Mutations of a minibinder against a CheW-like domain protein

A tryptophan on a β-strand stands out in the binding site of the CheW-like domain protein from Candidatus Berkiella aquae, a surface that also holds leucines, isoleucines and several acidic residues. The binder is a 90-residue miniprotein. All structures and binding effects described here come from computation rather than measurement.

Target sequence: MVMSMIDCNILAFKGNYYLLPTLAIAQAIILPGEYNVNIHSPFLGFYDWQNLKVPIVTFDLLPVQGKLRQPKIAILHGLPQNGNLSILATLFDGRARRIQLNEENLIWADESQMLATVTIQKENIDVVIVDLQKLSMQANQLAMMSVTQITK

Starting binder: MSRRRREDEEERPAEALISLYLAQVLINIYQLADELTVEEIDEIIDKARSVLRSFRRRRGGNSERINELMRDLEEAIEELEELKRRKRRQ

Predicted starting complex, target first:
């Protein structure tokens, strides 16, 4: 079976590679040295983007542990339920690689410790397929929980 | 190698690709709809239908997860058809 090519980007975070459609990335921003993120939560705070407070989350929904060499944020088009649009951000390190994919480029990898992980044959790398709807839902949930905690 | 392992190796890449494609279509619907022309919507619909046709041809059938994604893509096509009708009335 042969399908059309899909333009995707690969983003690195904590030694893992995360794959999502290129169309999902609204902007990539170098994180300023003065910007403080909450390293004890998968919710890293809000980033002010185009007059929006955009929640920042980790790709794996776990706290940052360790150092990032060149921290950046990717502003993503979210896929919220109930018709409400959301914008979210994720933290990544290094360069955002672009790649075109079809079924013939991918080999299934072991899922025992990972989400949807596949191997990209030509690049010889394992990537985690980002479930954008799930990530969007979790980002909103984490942001709402953080605001509730602050107001108590 | 077992037949089960070989089927898993084929099913996971297909699942990954249809889920990435569906996300791309949903972004067009929910984030970019105002910027799309009728012609661009037609192109998206045509590609989505081609993807569905490819999955319907798969021998041995599709997993339940892939069937769910196919149903979601069918619903997205319906939303694109409705969007196209609205733009033509404007």
């Amino acid at each position: 079976m042969v399908m059309s090519m899909i333009d995707c980007n690969i983003l690195a975070f904590k030694g893992n590679y995360y794959l999502l459609p290129t169309l999902a990335i609204a902007q990539a921003i170098i994180l300023p040295g003065e910007y403080n993120v909450n390293i004890h939560s998968p919710f890293l705070g809000f980033y002010d983007w185009q007059n929006l407070k955009v929640p920042i989350v980790t790709f794996d929904l776990l706290p940052v542990q360790g150092k990032l060499r060149q921290p950046k944020i990717a502003i993503l088009h979210g896929l919220p339920q109930n018709g409400n649009l959301s914008i979210l951000a994720t933290l990544f390190d290094g360069r955002a690689r672009r790649i075109q994919l079809n079924e013939e480029n991918l080999i299934w990898a072991d899922e025992s410790q990972m989400l949807a992980t596949v191997t990209i044959q030509k690049e010889n790398i394992d990537v985690v397929i980002v479930d954008l709807q799930k990530l969007s839902m979790q980002a909103n949930q984490l942001a709402m929980m953080s605001v509730t905690q602050i107001t108590k | 190698m077992s037949r089960r392992r070989r089927e898993d190796e084929e099913e996971r890449p297909a699942e990954a690709l249809i889920s990435l494609y569906l996300a791309q279509v949903l972004i067009n619907i929910y984030q970019l709809a105002d910027e799309l022309t009728v012609e661009e919507i037609d192109e998206i619909i045509d590609k989505a239908r081609s993807v569905l046709r490819s999955f319907r041809r798969r021998r041995g059938g599709n997993s339940e997860r892939i069937n769910e994604l196919m149903r979601d893509l069918e619903e997205a096509i319906e939303e694109l058809e409705e969007l196209k009708r609205r733009k033509r009335r404007q």

The starting binder, which is the initial lead, engages the target mainly through helix 1. Its Arg12 lies against target Trp108, its Leu17 and Leu20 meet largely nonpolar side chains, and its Ile27 and Gln31 reach target His77. From a loop, binder Arg58 forms a salt bridge with target Glu103.

Swapped into the current lead, A14K+L20K severely impairs predicted binding. In the lead, binder Ala14 only grazes target Glu103, whereas Leu20 sits among target Leu19, Leu20, Pro21 and Ile129. The mutant cannot be placed reliably on the target and is dropped. A charge in that hydrophobic patch is a likely cause, although the two mutations are not separated.

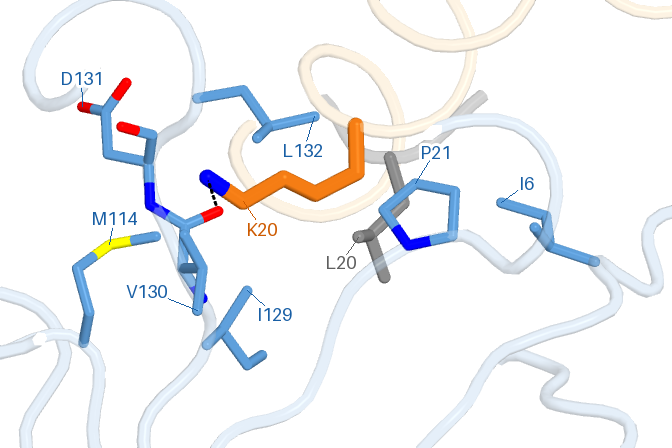
L20K near target Ile6, Pro21 and Ile129, with the old side chain in gray, the new one in orange and target residues in blue. These views use one predicted model apiece and draw its polar contacts as dashes; the text counts only contacts that most of the models share.

Binding is evaluated for L32M, which hurts it in the model. Both side chains at this helix 1 position touch target Leu23, while binder Leu20 loses contact with target Leu20. Branched leucine may fit better than flexible methionine, and it stays.

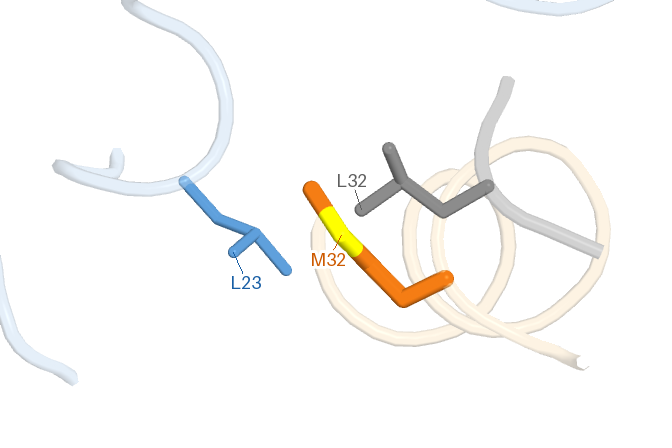
L32M beside target Leu23.

With E9R+L17F, the binder is predicted to bind more avidly. Early in helix 1, Glu9 skims target Trp108, whereas Arg9 rests against target Asp110, a plausible match of charges. Phe17 retains the leucine's contacts with target Ile6, Asn102 and Glu103 and trades Leu106 for Ser4, perhaps covering this surface better with its ring. Either mutation could account for the gain, and the pair enters the current lead.

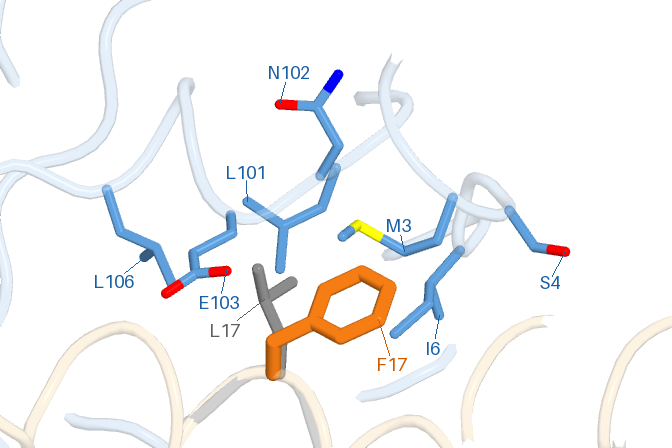
L17F among target Ser4, Ile6, Asn102, Glu103 and Leu106.

I18L is binding-neutral in the prediction. Neither isomer at this helix 1 position makes lasting contact with the target, which probably explains the indifference. Ile18 is retained.

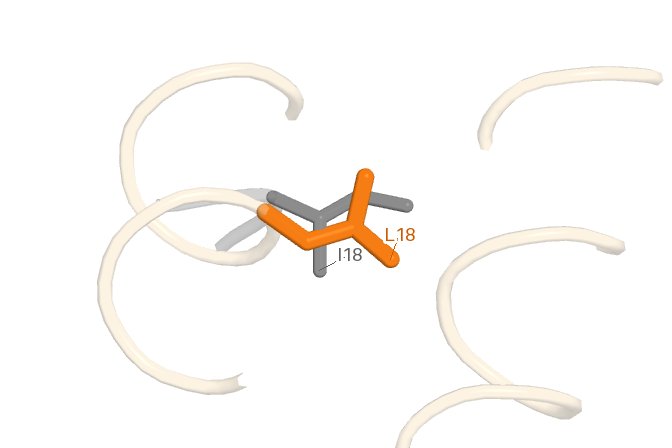
I18L, with no target residue near enough to be drawn.

Introduced into the current lead, I27E greatly weakens computed binding. Ile27, in helix 1, lies against target Leu23, Ala24, His77 and Leu132. Glutamate occupies much the same place, exchanging Leu132 for Leu79, and probably pays to shed water in these mostly nonpolar surroundings. Binder Gln31 also loses its hydrogen bonds to the target backbone. New contacts from binder Leu20 and Gln24 do not compensate, and the mutant is discarded.

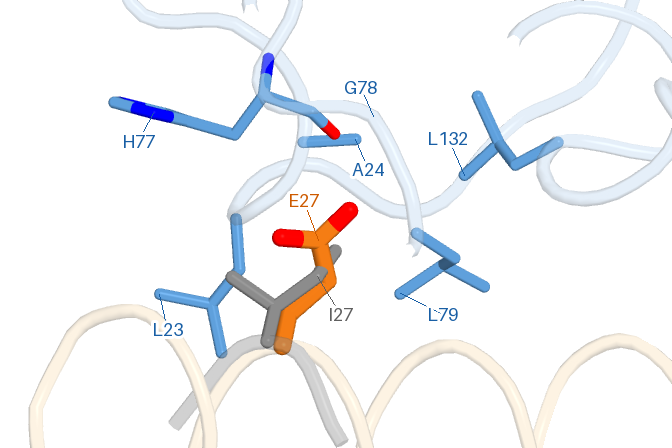
I27E among target Leu23, Ala24, His77, Leu79 and Leu132.

Evaluation of Q31Y shows that it helps predicted binding. Like glutamine, tyrosine at this helix 1 position touches target His77 and Leu85 and hydrogen-bonds to the backbone of Gly78 and Ser86. It also packs against target Gly78 and Ile87, so the benefit appears to come from added packing with the polar bonds intact. Tyr31 is carried forward.

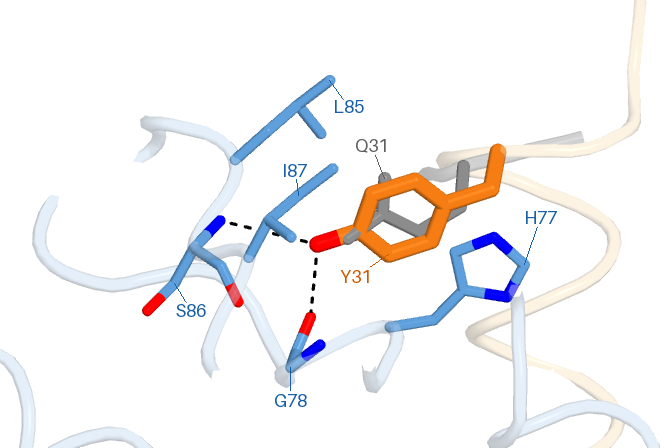
Q31Y with target His77, Gly78, Leu85, Ser86 and Ile87.

With A23Q+Y31H, the binder is expected to bind much as before. In mid-helix 1, Ala23 hardly reaches target Pro21 and Leu79, while Gln23 contacts Leu79 and Leu132 and hydrogen-bonds to the backbone of Val130 and Leu132. The smaller His31 gives up packing against target Gly78 and Ile87, along with the bond to Ser86. A gain and a loss may cancel, and neither mutation is kept from this mutant.

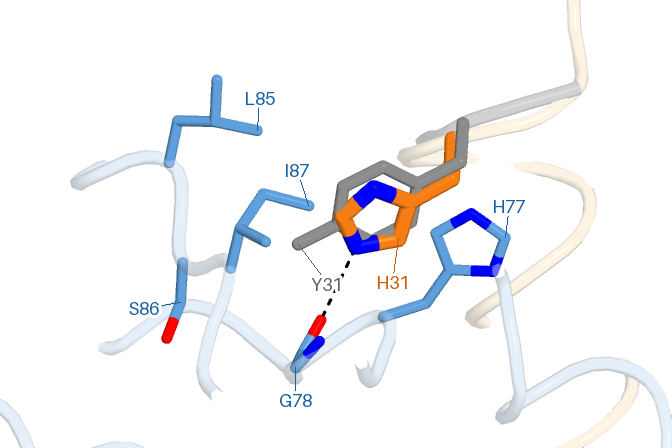
Y31H with target His77, Gly78, Leu85, Ser86 and Ile87.

Y21F+S54E is neutral for modelled binding. Either ring at binder position 21 meets target Ile6. In helix 2, Ser54 has no stable partner, whereas Glu54 touches target Val2 and hydrogen-bonds to Ser4 and the Met3 backbone. Binder Phe17 and Phe55 also reach Val2. These additions may count for little because chain ends are often mobile. The lead is unchanged.

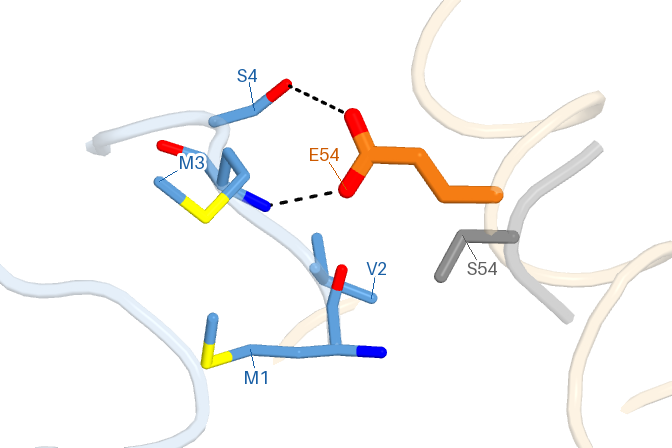
S54E beside target Met1, Val2, Met3 and Ser4.

Placed in the current lead, R12K does not appreciably alter predicted binding. Lysine lies against target Trp108 as arginine does, suggesting that either long cationic side chain suits the indole ring. Arg12 remains.

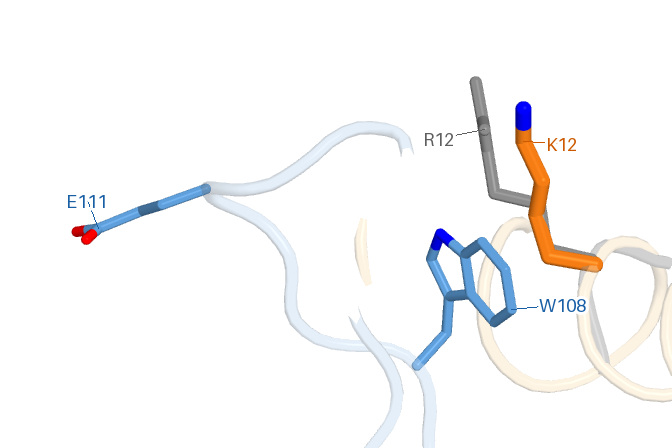
R12K near target Trp108 and Glu111.

Binding is computed for R9M+R12K, which neither helps nor hurts. Lys12 again preserves the contact with target Trp108, and Met9 settles against that ring, which Arg9 only brushes. The extra nonpolar contact brings no evident benefit, and the pair is not adopted.

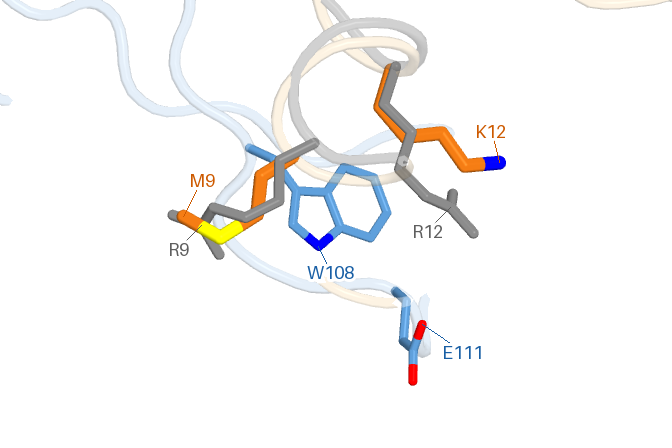
R9M+R12K near target Trp108 and Glu111.

With I27Y+Y31Q, the binder is predicted to bind far less avidly. Tyr27 keeps the isoleucine's neighbors, adds target Pro21, Gly78, Leu79, Leu85 and Leu132, and hydrogen-bonds to the His77 backbone. However, the binder shifts: Gln31 bonds to the backbone of target Leu23 instead of Gly78 and Ser86, Leu26 leaves target Leu79, and the Arg58 salt bridge breaks. A bulky ring at 27 may displace the helix, compounding the reversal of the favorable Q31Y mutation. The mutant is rejected.

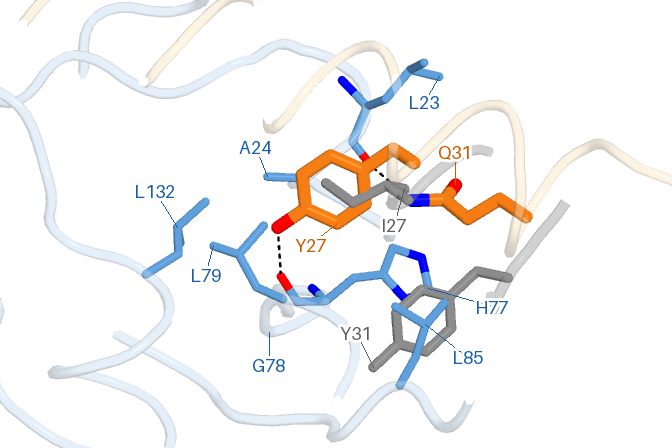
I27Y+Y31Q among target Leu23, Ala24, His77, Gly78, Leu79, Leu85 and Leu132.

P13Q+A23Q is a gain for predicted binding. Binder Pro13 rests on target Leu106 and Trp108, whereas Gln13 contacts Leu106 and Ile107 and hydrogen-bonds to the Glu103 backbone. Replacing proline may also steady helix 1. Gln23 again reaches beyond alanine to bond with the backbone of target Val130 and Leu132. Binder Phe17, Leu20 and Tyr30 gain contacts with target Leu106, Ile6 and Leu79, respectively. Neither glutamine is tested alone, so the credit belongs to the pair, which joins the current lead.

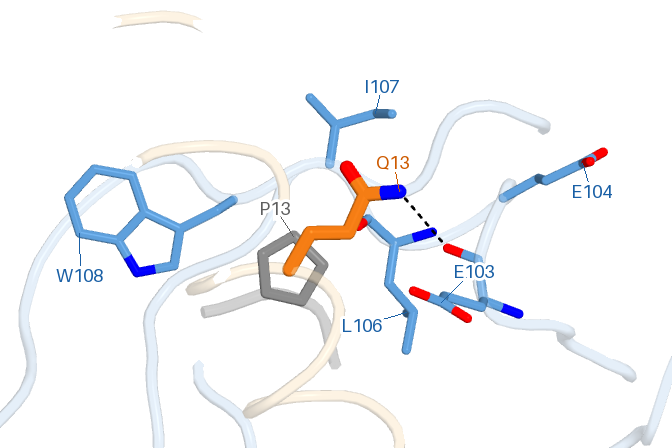
P13Q beside target Glu103, Leu106, Ile107 and Trp108.

Swapped into the current lead, L20M+R58N impairs modelled binding. Met20 keeps target Ile129 but exchanges Ile6 and Pro21 for Leu19 and Leu101. The short, neutral Asn58 loses the salt bridge to target Glu103, and binder Arg12 loses its own to Glu111, although Gln13 gains a bond to the target Leu106 backbone. Altered packing, lost charge pairing or both may be responsible, and the mutant is set aside.

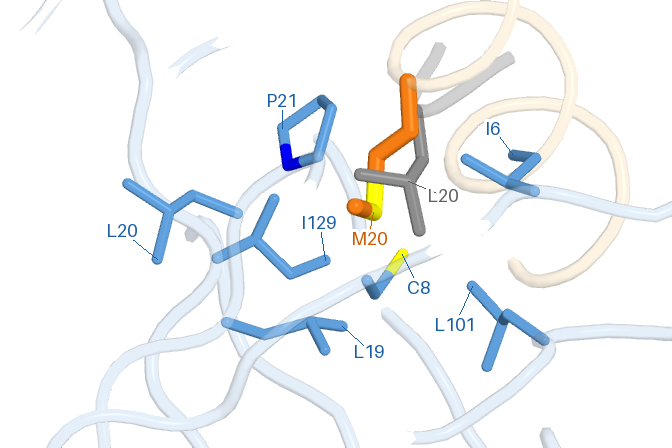
L20M among target Ile6, Leu19, Pro21, Leu101 and Ile129.

When evaluated, F55Y neither helps nor hurts predicted binding. Phe55, in helix 2, makes only glancing contact with target Glu103. Tyrosine hydrogen-bonds to that residue and packs against both it and Val2. The new bond may merely replace bonds to water, and Phe55 stays.

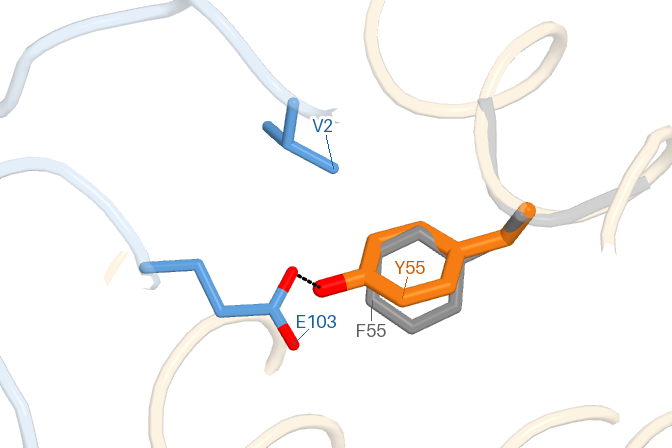
F55Y near target Val2 and Glu103.

With Y21N+R58G, the binder is expected to bind less avidly. Asn21 scarcely reaches target Ile6, on which the tyrosine ring rests, and binder Phe17 and Leu20 lose that residue too. Gly58 cannot form the salt bridge to target Glu103. Both mutants lacking Arg58 fare worse, which suggests that the bridge matters, though each carries a second mutation. The lead is retained.

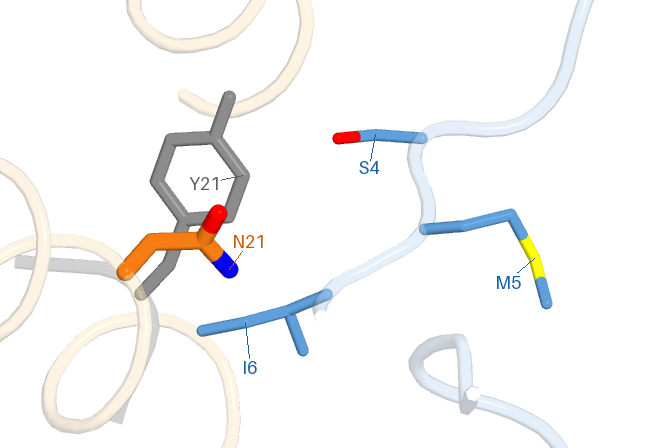
Y21N beside target Ser4, Met5 and Ile6.

The best design overall is E9R+P13Q+L17F+A23Q+Q31Y. It is predicted to bind far better than the starting binder, and its interface is modelled with confidence.

Final binder: MSRRRREDREERQAEAFISLYLQQVLINIYYLADELTVEEIDEIIDKARSVLRSFRRRRGGNSERINELMRDLEEAIEELEELKRRKRRQ

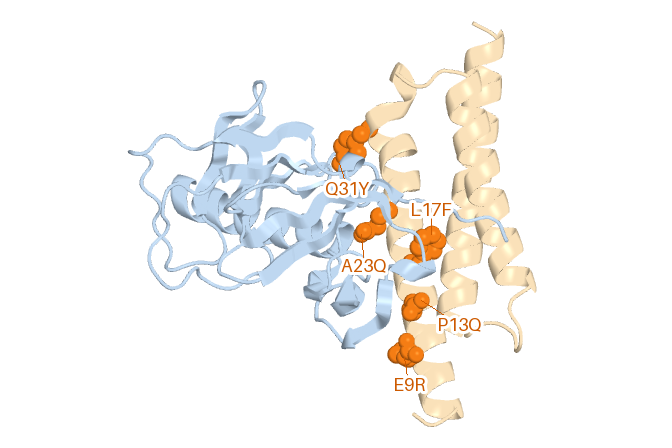
The final complex, with the target in pale blue, the binder in pale orange and the side chains that differ from the start as orange spheres.

Against this target, the predictions favor a helix that combines a hydrophobic face with hydrogen bonds to the target backbone. Binder Leu20 and Ile27 supply medium-sized aliphatic side chains to the patches around target Pro21 and Leu23, and leucine is preferred to methionine at binder position 32. Tyr31, the only gain isolated as a single mutation, adds aromatic packing while bonding to the backbone of target Gly78 and Ser86. Paired mutations support binder Gln13 with Gln23 and Arg9 with Phe17. Less directly, they support a ring at 21 over target Ile6 and arginine at 58 opposite target Glu103. The predictions argue against a negative charge at 27 and probably against a bulky ring there or a charge at 20. Extra contacts with target Trp108 or the target's N-terminus bring no clear predicted benefit.